The target was a NIPSNAP family protein from Streptomyces.

Target sequence: MITCVVEYVIDSAKIETFERFGRRWMELVGRHGGTHHGYFLPGEGASDKALALFSFPSLAVYEEYRALFGKDPEFIEADRIRDESGCVLRYERTFMRPLLPDAS

Starting binder sequence: GPSIDAGLFFTDEERRAFSRAYQRHRFDLKLSPRDAADAALAELGRESTGESARIFRERRRQYRAYLARVGDDREAILAFIEEMILAPPR

The two are predicted to dock like this:
Amino acid sequence: MITCVVEYVIDSAKIETFERFGRRWMELVGRHGGTHHGYFLPGEGASDKALALFSFPSLAVYEEYRALFGKDPEFIEADRIRDESGCVLRYERTFMRPLLPDAS
Amino acid sequence: GPSIDAGLFFTDEERRAFSRAYQRHRFDLKLSPRDAADAALAELGRESTGESARIFRERRRQYRAYLARVGDDREAILAFIEEMILAPPR
Repeated sequence: MITCVVEYVIDSAKIETFERFGRRWMELVGRHGGTHHGYFLPGEGASDKALALFSFPSLAVYEEYRALFGKDPEFIEADRIRDESGCVLRYERTFMRPLLPDAS
Repeated sequence: GPSIDAGLFFTDEERRAFSRAYQRHRFDLKLSPRDAADAALAELGRESTGESARIFRERRRQYRAYLARVGDDREAILAFIEEMILAPPR
């Protein structure tokens, strides 16, 4: 299992649009073999930092999901939310090994 | 899955550097998984110093030996890359 961690710097004036972007992306991850753990938005502290975490069973499954970027209409539409609004100023994506609670 | 032998262990810093270089070659430069991992290890072998440079060059030799065994088996190649990204430090 592999977890993708995305650290965002967002335009805080466009937080509602970023929320729409995050909701749409959570649906896409879930439909394409992943498990989304949520978007974490500014609260106390920096007004422009957000975090998203989602996991796939393997890098191979992640790469199948990644192959849809720029090709699948739903992925293109989800990216349009970000690209037309400018709600994301920059981001960094890393992989981590998850330690998750038991699914008992 | 792929064996992580002595000389394959990355420090946390080396693992992060490999993951970033792999992602850049794979997704920004649009190389195949096979070629992106090879290019990332080659780059880091050239750019790093000391023990890290030796580790990246040794890892590249081991990766290429693995490729000779598995050929174009995409899942096998990605499993090796995943282990390079995620293997616990030792």

All structures and outcomes below were computed, and none has been tested by experiment.

## Variant 1: R74Y

The R74Y variant ranked about level with the starting design, which remained the baseline. In the binder's fourth helix, Arg74 had formed a salt bridge with target Glu63, whereas the uncharged tyrosine only grazed that residue. Elsewhere, binder Ser19 gained contacts with target Thr94 and Phe95, while binder Gln23 lost a backbone hydrogen bond to target Arg93. The salt bridge was apparently either dispensable or offset by these rearrangements.

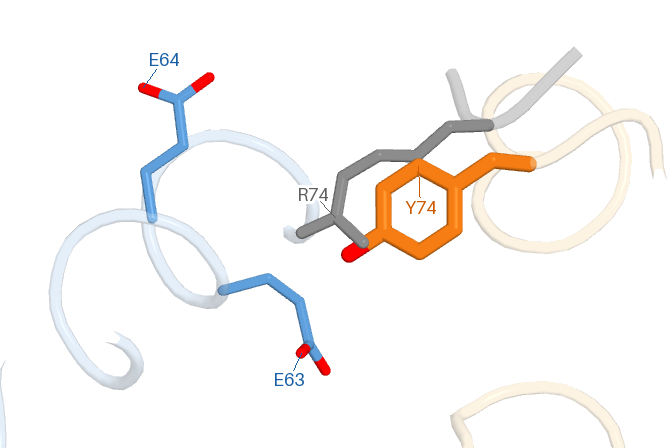
R74Y beside target Glu63 and Glu64, with the old side chain in gray, the new one in orange and target residues in blue. These views use one predicted model apiece and draw its polar contacts as dashes; some don't hold up in repeat predictions, and the text doesn't count them.

## Variant 2: R20N and E82W

With R20N and E82W together, computed binding fell sharply. Binder Arg20, in the first helix, had formed a salt bridge with target Glu92. Binder Glu82, in the fourth, had rested against target Leu59 and hydrogen-bonded to its backbone. The variant could not be placed reliably on the target. Asparagine is short and uncharged, and tryptophan is bulky and cannot accept a hydrogen bond as glutamate does, so either could have been responsible.

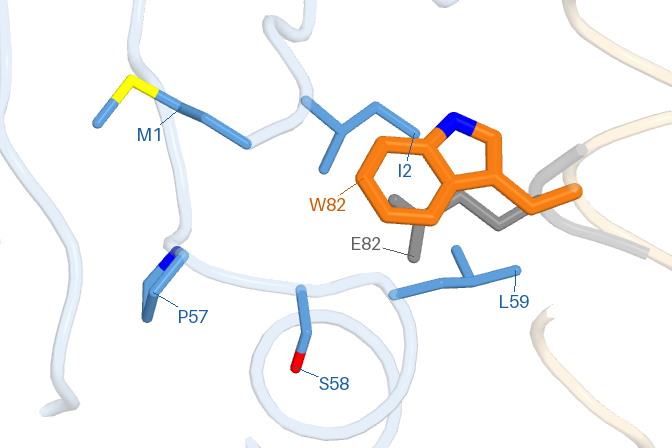
E82W near target Met1, Ile2, Ser58 and Leu59.

## Variant 3: E82Q and L86N

The combination of E82Q and L86N ranked higher and became the baseline. Gln82 preserved both the backbone hydrogen bond and the packing at target Leu59, so neither required a negative charge. Near the end of the same helix, Leu86 had lain against target Ile2, Met96 and Arg97; Asn86 instead hydrogen-bonded to the backbone of target Met1. A small amide may suit the exposed backbone at this chain end, although the gain could not be assigned to either mutation alone.

The first helix also adjusted. Binder Arg15 now lay close to target Arg97, and binder Arg20 packed against target Glu92.

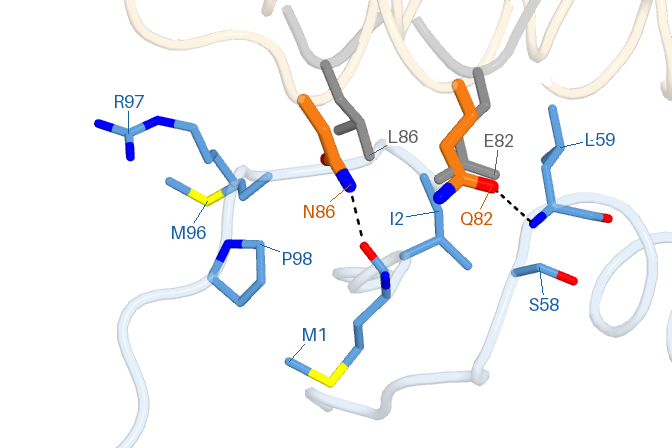
E82Q and L86N with target Met1, Ile2, Leu59, Met96 and Arg97.

## Variant 4: R16I and N86G

Introducing R16I and N86G lowered the ranking. Position 16, in the binder's first helix, only brushed target Thr94 as either arginine or isoleucine. Gly86 lost the hydrogen bond to target Met1 and kept just a marginal contact with target Arg97. New interactions from binder Arg20 to target Glu7 and Thr94 did not make up the difference. The lost bond and glycine's tendency to loosen helices were plausible causes, but Ile16 could have contributed.

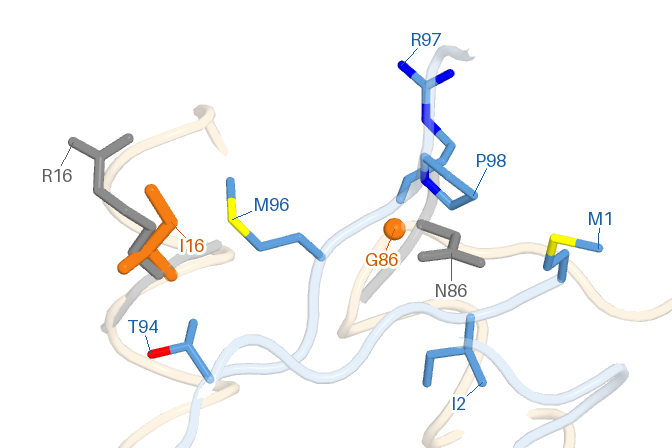
R16I and N86G near target Met1, Thr94, Met96 and Arg97.

## Variant 5: Q23L

The single mutation Q23L produced a large drop in computed binding. Gln23, in the binder's first helix, had lain against Arg93 and Phe95 on a target strand, and without it no dependable binding arrangement emerged. Leucine might seem a natural partner for a phenylalanine ring, but it is branched and lacks a polar tip. The site probably needed glutamine's slender shape, its amide, or both.

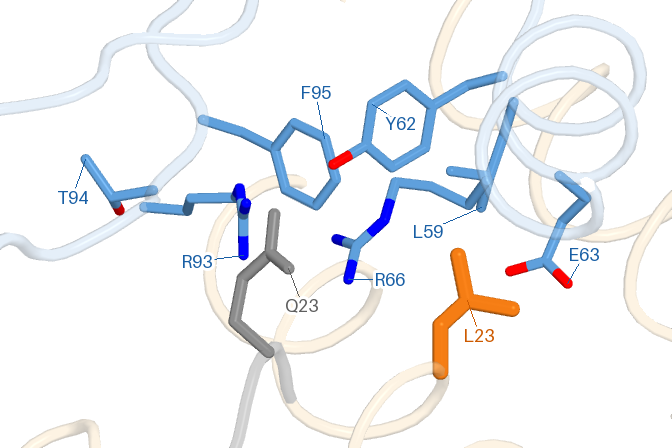
Q23L laid onto the earlier design's pose, among target Tyr62, Arg93 and Phe95.

## Variant 6: Q23M and N86L

The variant carrying Q23M and N86L ranked far below the baseline. Its position on the target was uncertain, so nothing could be seen to replace the contacts of Gln23 with target Arg93 and Phe95, or of Asn86 with target Met1. Methionine is unbranched like glutamine, and the starting design had docked with Leu86. This pointed toward the missing amide at position 23, although the two mutations were not separated.

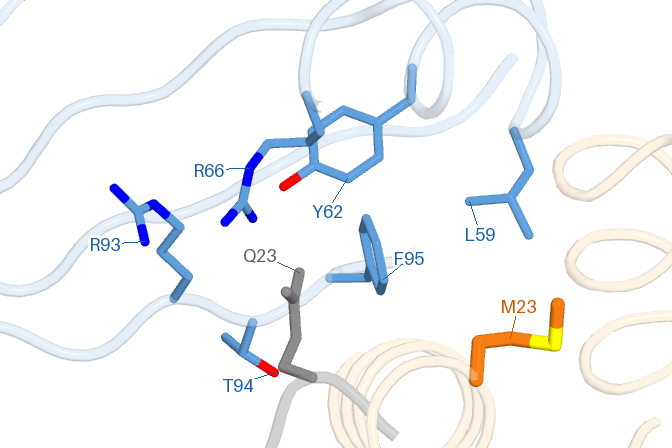
Q23M laid onto the earlier design's pose, near target Tyr62, Arg93 and Phe95.

## Variant 7: Q82K and N86A

Computed binding went down steeply with Q82K and N86A. The original amides had hydrogen-bonded to the backbone of target Leu59 and Met1, respectively, and the variant gave no trustworthy complex. Lysine's side chain can donate hydrogen bonds but cannot accept them, and alanine's can do neither. Losing both polar attachments may have released this end of the fourth helix.

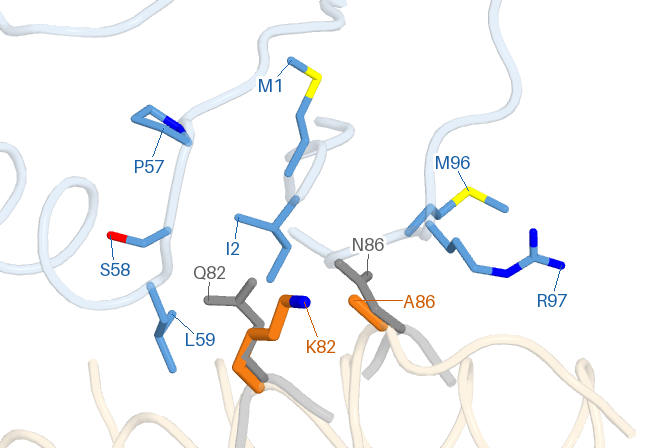
Q82K and N86A beside target Met1, Ile2, Ser58 and Leu59.

## Variant 8: L78M

L78M ranked lower than the baseline. In the binder's fourth helix, Met78 touched the same target helix residues as Leu78: Leu59, Ala60 and Glu63. Around Glu63, binder Arg74 lost its salt bridge while binder Tyr22 and Arg26 gained contacts. These exchanges did not clearly explain the decline, but compact leucine may have fitted the surface better than the longer, more flexible methionine.

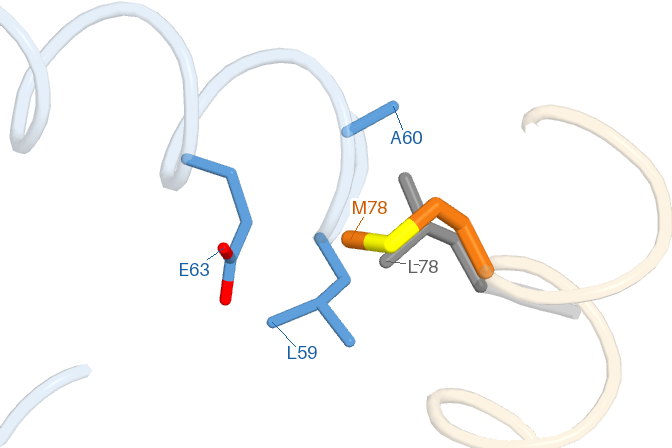
L78M against target Leu59, Ala60 and Glu63.

## Variant 9: Q23I and F27L

Pairing Q23I with F27L sent the ranking far down. Gln23 had contacted target Arg93 and Phe95, and Phe27, a helical turn away, had rested on target Tyr62 and Arg66. Neither replacement held a lasting contact. The binder shifted, and its Ser19 and Arg20 also lost their packing. The result was consistent with a need for glutamine at position 23, leaving the cost of removing the aromatic ring unknown.

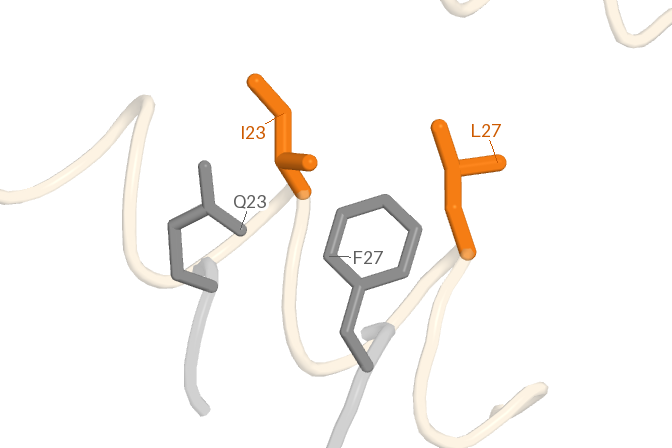
Q23I and F27L, with the old binder laid onto the new pose and no target residue close enough to be drawn.

## Variant 10: F27Y

F27Y left computed binding essentially unchanged and was not carried forward. Tyr27 retained the ring's contacts with target Tyr62 and Arg66, and added packing and a hydrogen bond to target Glu63. The site therefore accommodated either aromatic residue. The new bond may merely have repaid the cost of taking the polar groups out of water.

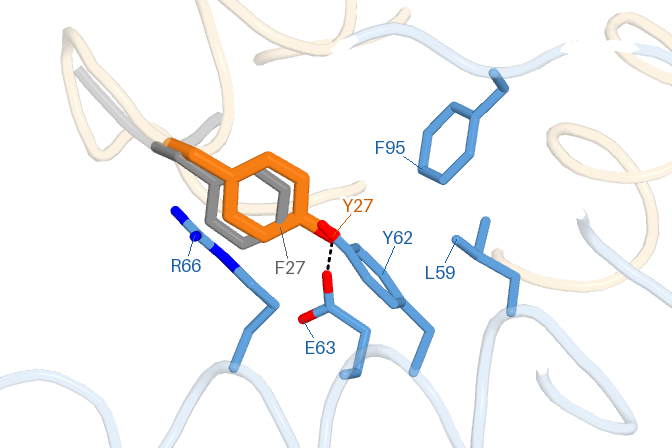
F27Y among target Tyr62, Glu63 and Arg66.

## Variant 11: R20M

The ranking held steady with R20M, and the baseline kept its arginine. Met20 lay against target Glu92 as Arg20 had. Because the baseline contact involved packing rather than a salt bridge, a long uncharged side chain could apparently do the same job.

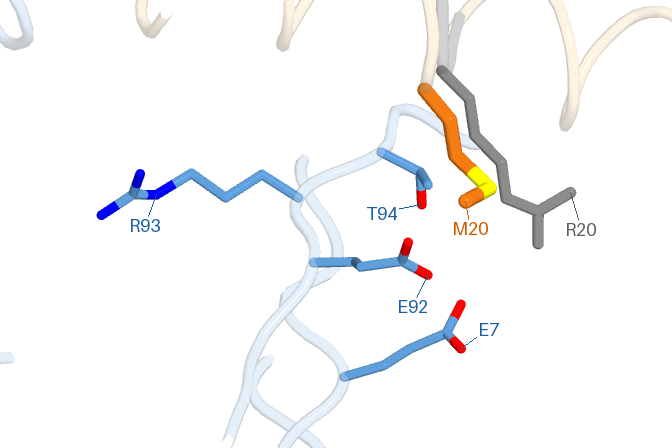
R20M near target Glu7, Glu92 and Thr94.

## Variant 12: R26Q and N86L

Together, R26Q and N86L reduced computed binding. In the binder's first helix, Gln26 replaced a salt bridge to target Glu63 with a neutral hydrogen bond, and also touched target Arg66. Leu86 exchanged the bond to target Met1 for packing against target Ile2 and Arg97. Binder Arg74 lost its own salt bridge to Glu63, and binder Phe27 traded target Tyr62 for Phe69 and Arg93.

Weaker charge pairing or the lost backbone bond could explain the decline. The variant still docked with Leu86, which strengthened the case against Met23 in variant 6.

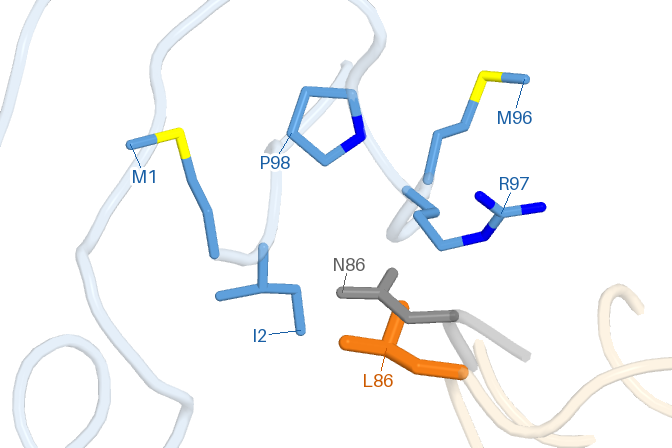
N86L beside target Met1, Ile2 and Arg97.

## Variant 13: I81F

With I81F, the design ranked lower. Both side chains at this position in the fourth helix contacted target Leu59, so the larger ring found no additional partner. Binder Ser19 and Arg20 gained contacts with target Thr94. The contacts offered no clear reason for the loss, though the extra bulk may have disturbed the fit around Leu59.

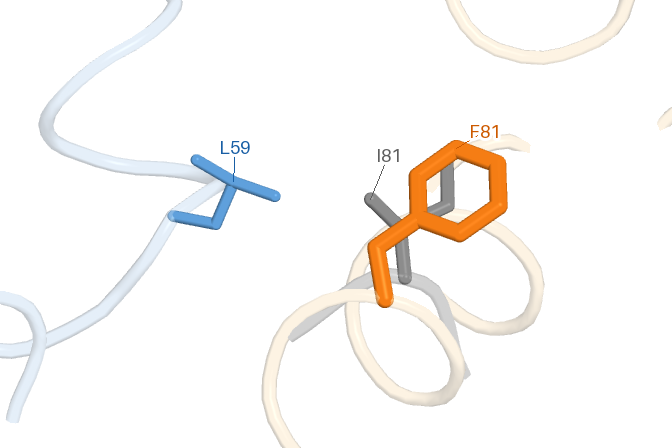
I81F next to target Leu59.

## Variant 14: F27Y and Q82K

The F27Y and Q82K variant fell well short of the baseline, with a large loss in computed binding. Tyr27 behaved as it had alone, touching target Tyr62 and Arg66 and hydrogen-bonding to Glu63. Lys82 lost the backbone bond to target Leu59 and only skimmed that residue and Met1.

Since F27Y alone had been neutral, Q82K was the likely cause. Glutamate and glutamine both offer an oxygen that can accept a backbone hydrogen bond, and lysine does not. Its positive charge may also be unwelcome near the start of a target helix.

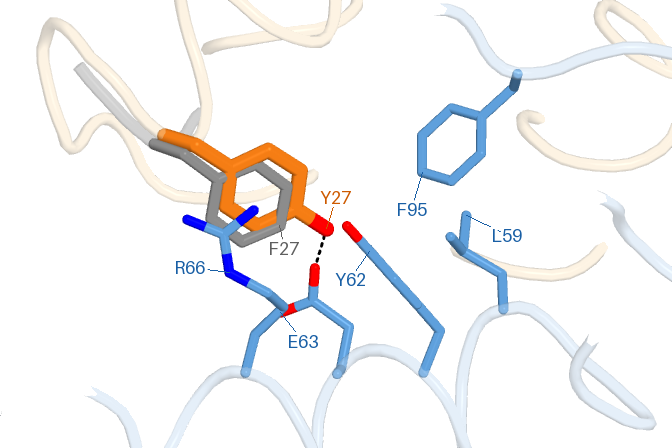
F27Y with target Tyr62, Glu63 and Arg66.

## Variant 15: R15Q

R15Q raised computed binding, and this variant became the baseline. In the binder's first helix, Arg15 had placed its positive charge close to that of target Arg97. Gln15 removed this pairing and hydrogen-bonded to the backbone of target Phe95. The mutation probably helped by both relieving repulsion and supplying a partner for the target strand.

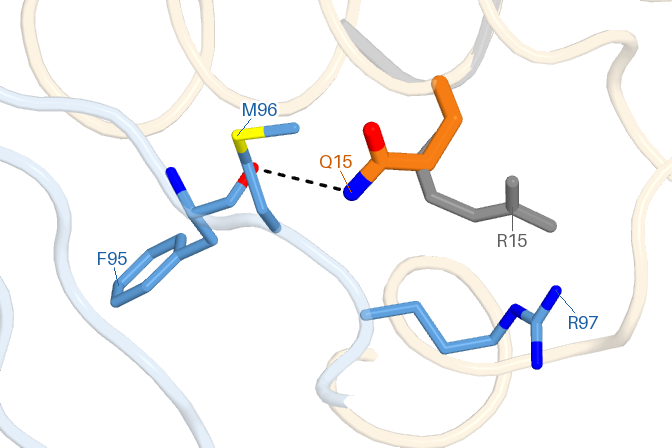
R15Q beside target Phe95, Met96 and Arg97.

## Variant 16: Q15Y and A87I

Adding Q15Y and A87I resulted in a much lower ranking. Tyr15 lost the bond to target Phe95 and made no persistent contact in its place. Position 87, in the loop after the binder's fourth helix, remained at the fringe of target Arg97 with either side chain. Tyrosine's rigid ring probably could not reproduce glutamine's geometry, although an effect of Ile87 was not excluded.

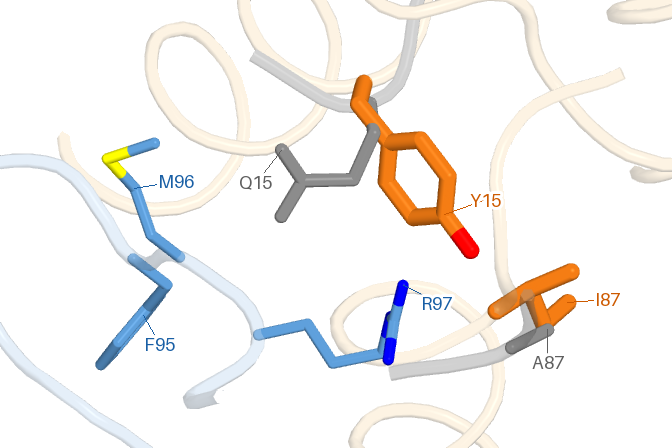
Q15Y and A87I near target Phe95, Met96 and Arg97.

## Variant 17: R16K and Q23L

R16K combined with Q23L ranked far lower. Binder Arg16 had made only glancing contact with target Thr94 and Met96. Gln23, by contrast, now hydrogen-bonded to target Tyr62 as well as lying against Arg93 and Phe95. The variant had no credible placement on the target. Leucine could not supply that bond, and Q23L alone had already caused a similar loss, so it was probably sufficient here.

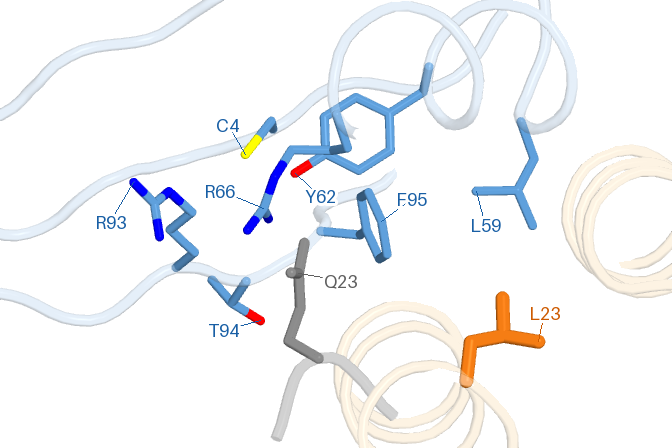
Q23L laid onto the earlier design's pose, among target Tyr62, Arg93 and Phe95.

## What the predictions favored

The best design was variant 15, which carried R15Q, E82Q and L86N. It ranked far higher than the start, and its interface was predicted with confidence.

Final binder sequence: GPSIDAGLFFTDEEQRAFSRAYQRHRFDLKLSPRDAADAALAELGRESTGESARIFRERRRQYRAYLARVGDDREAILAFIQEMINAPPR

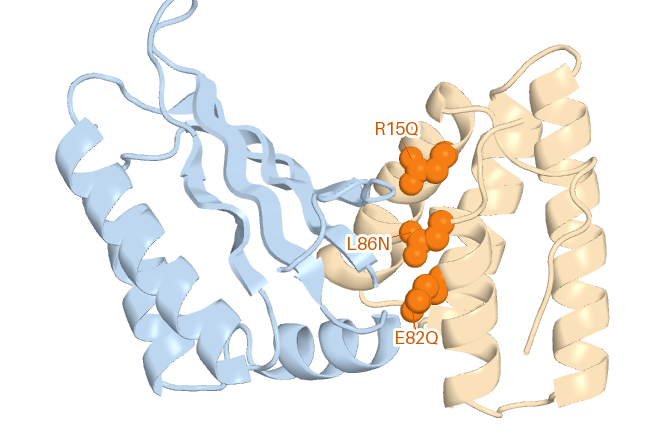
The final complex, with the target in pale blue, the binder in pale orange and side chains that differ from the start as orange spheres.

The predictions favored amide side chains at the target's polar groups. Binder Gln15 bonded to the backbone of Phe95, Gln82 to that of Leu59, and Asn86 to that of Met1, while Gln23 reached Tyr62. Every variant that replaced Gln23 with a hydrophobic residue ranked far lower.

Hydrophobic packing accompanied these bonds. Binder Leu78 and Ile81 covered target Leu59 and were preferred to methionine and phenylalanine, respectively. Binder Tyr22 and Ile85 rested against target Phe95, though neither was varied. Position 27 accepted either phenylalanine or tyrosine against target Tyr62 and Arg66.

Binder Arg26 and Arg74 paired with target Glu63, but charge appeared optional at positions 74 and 20. The choices to avoid, on these predictions, were a positive charge at position 15 near target Arg97, lysine at 82, extra bulk at 81, and hydrophobic replacements for the amides, especially at 23.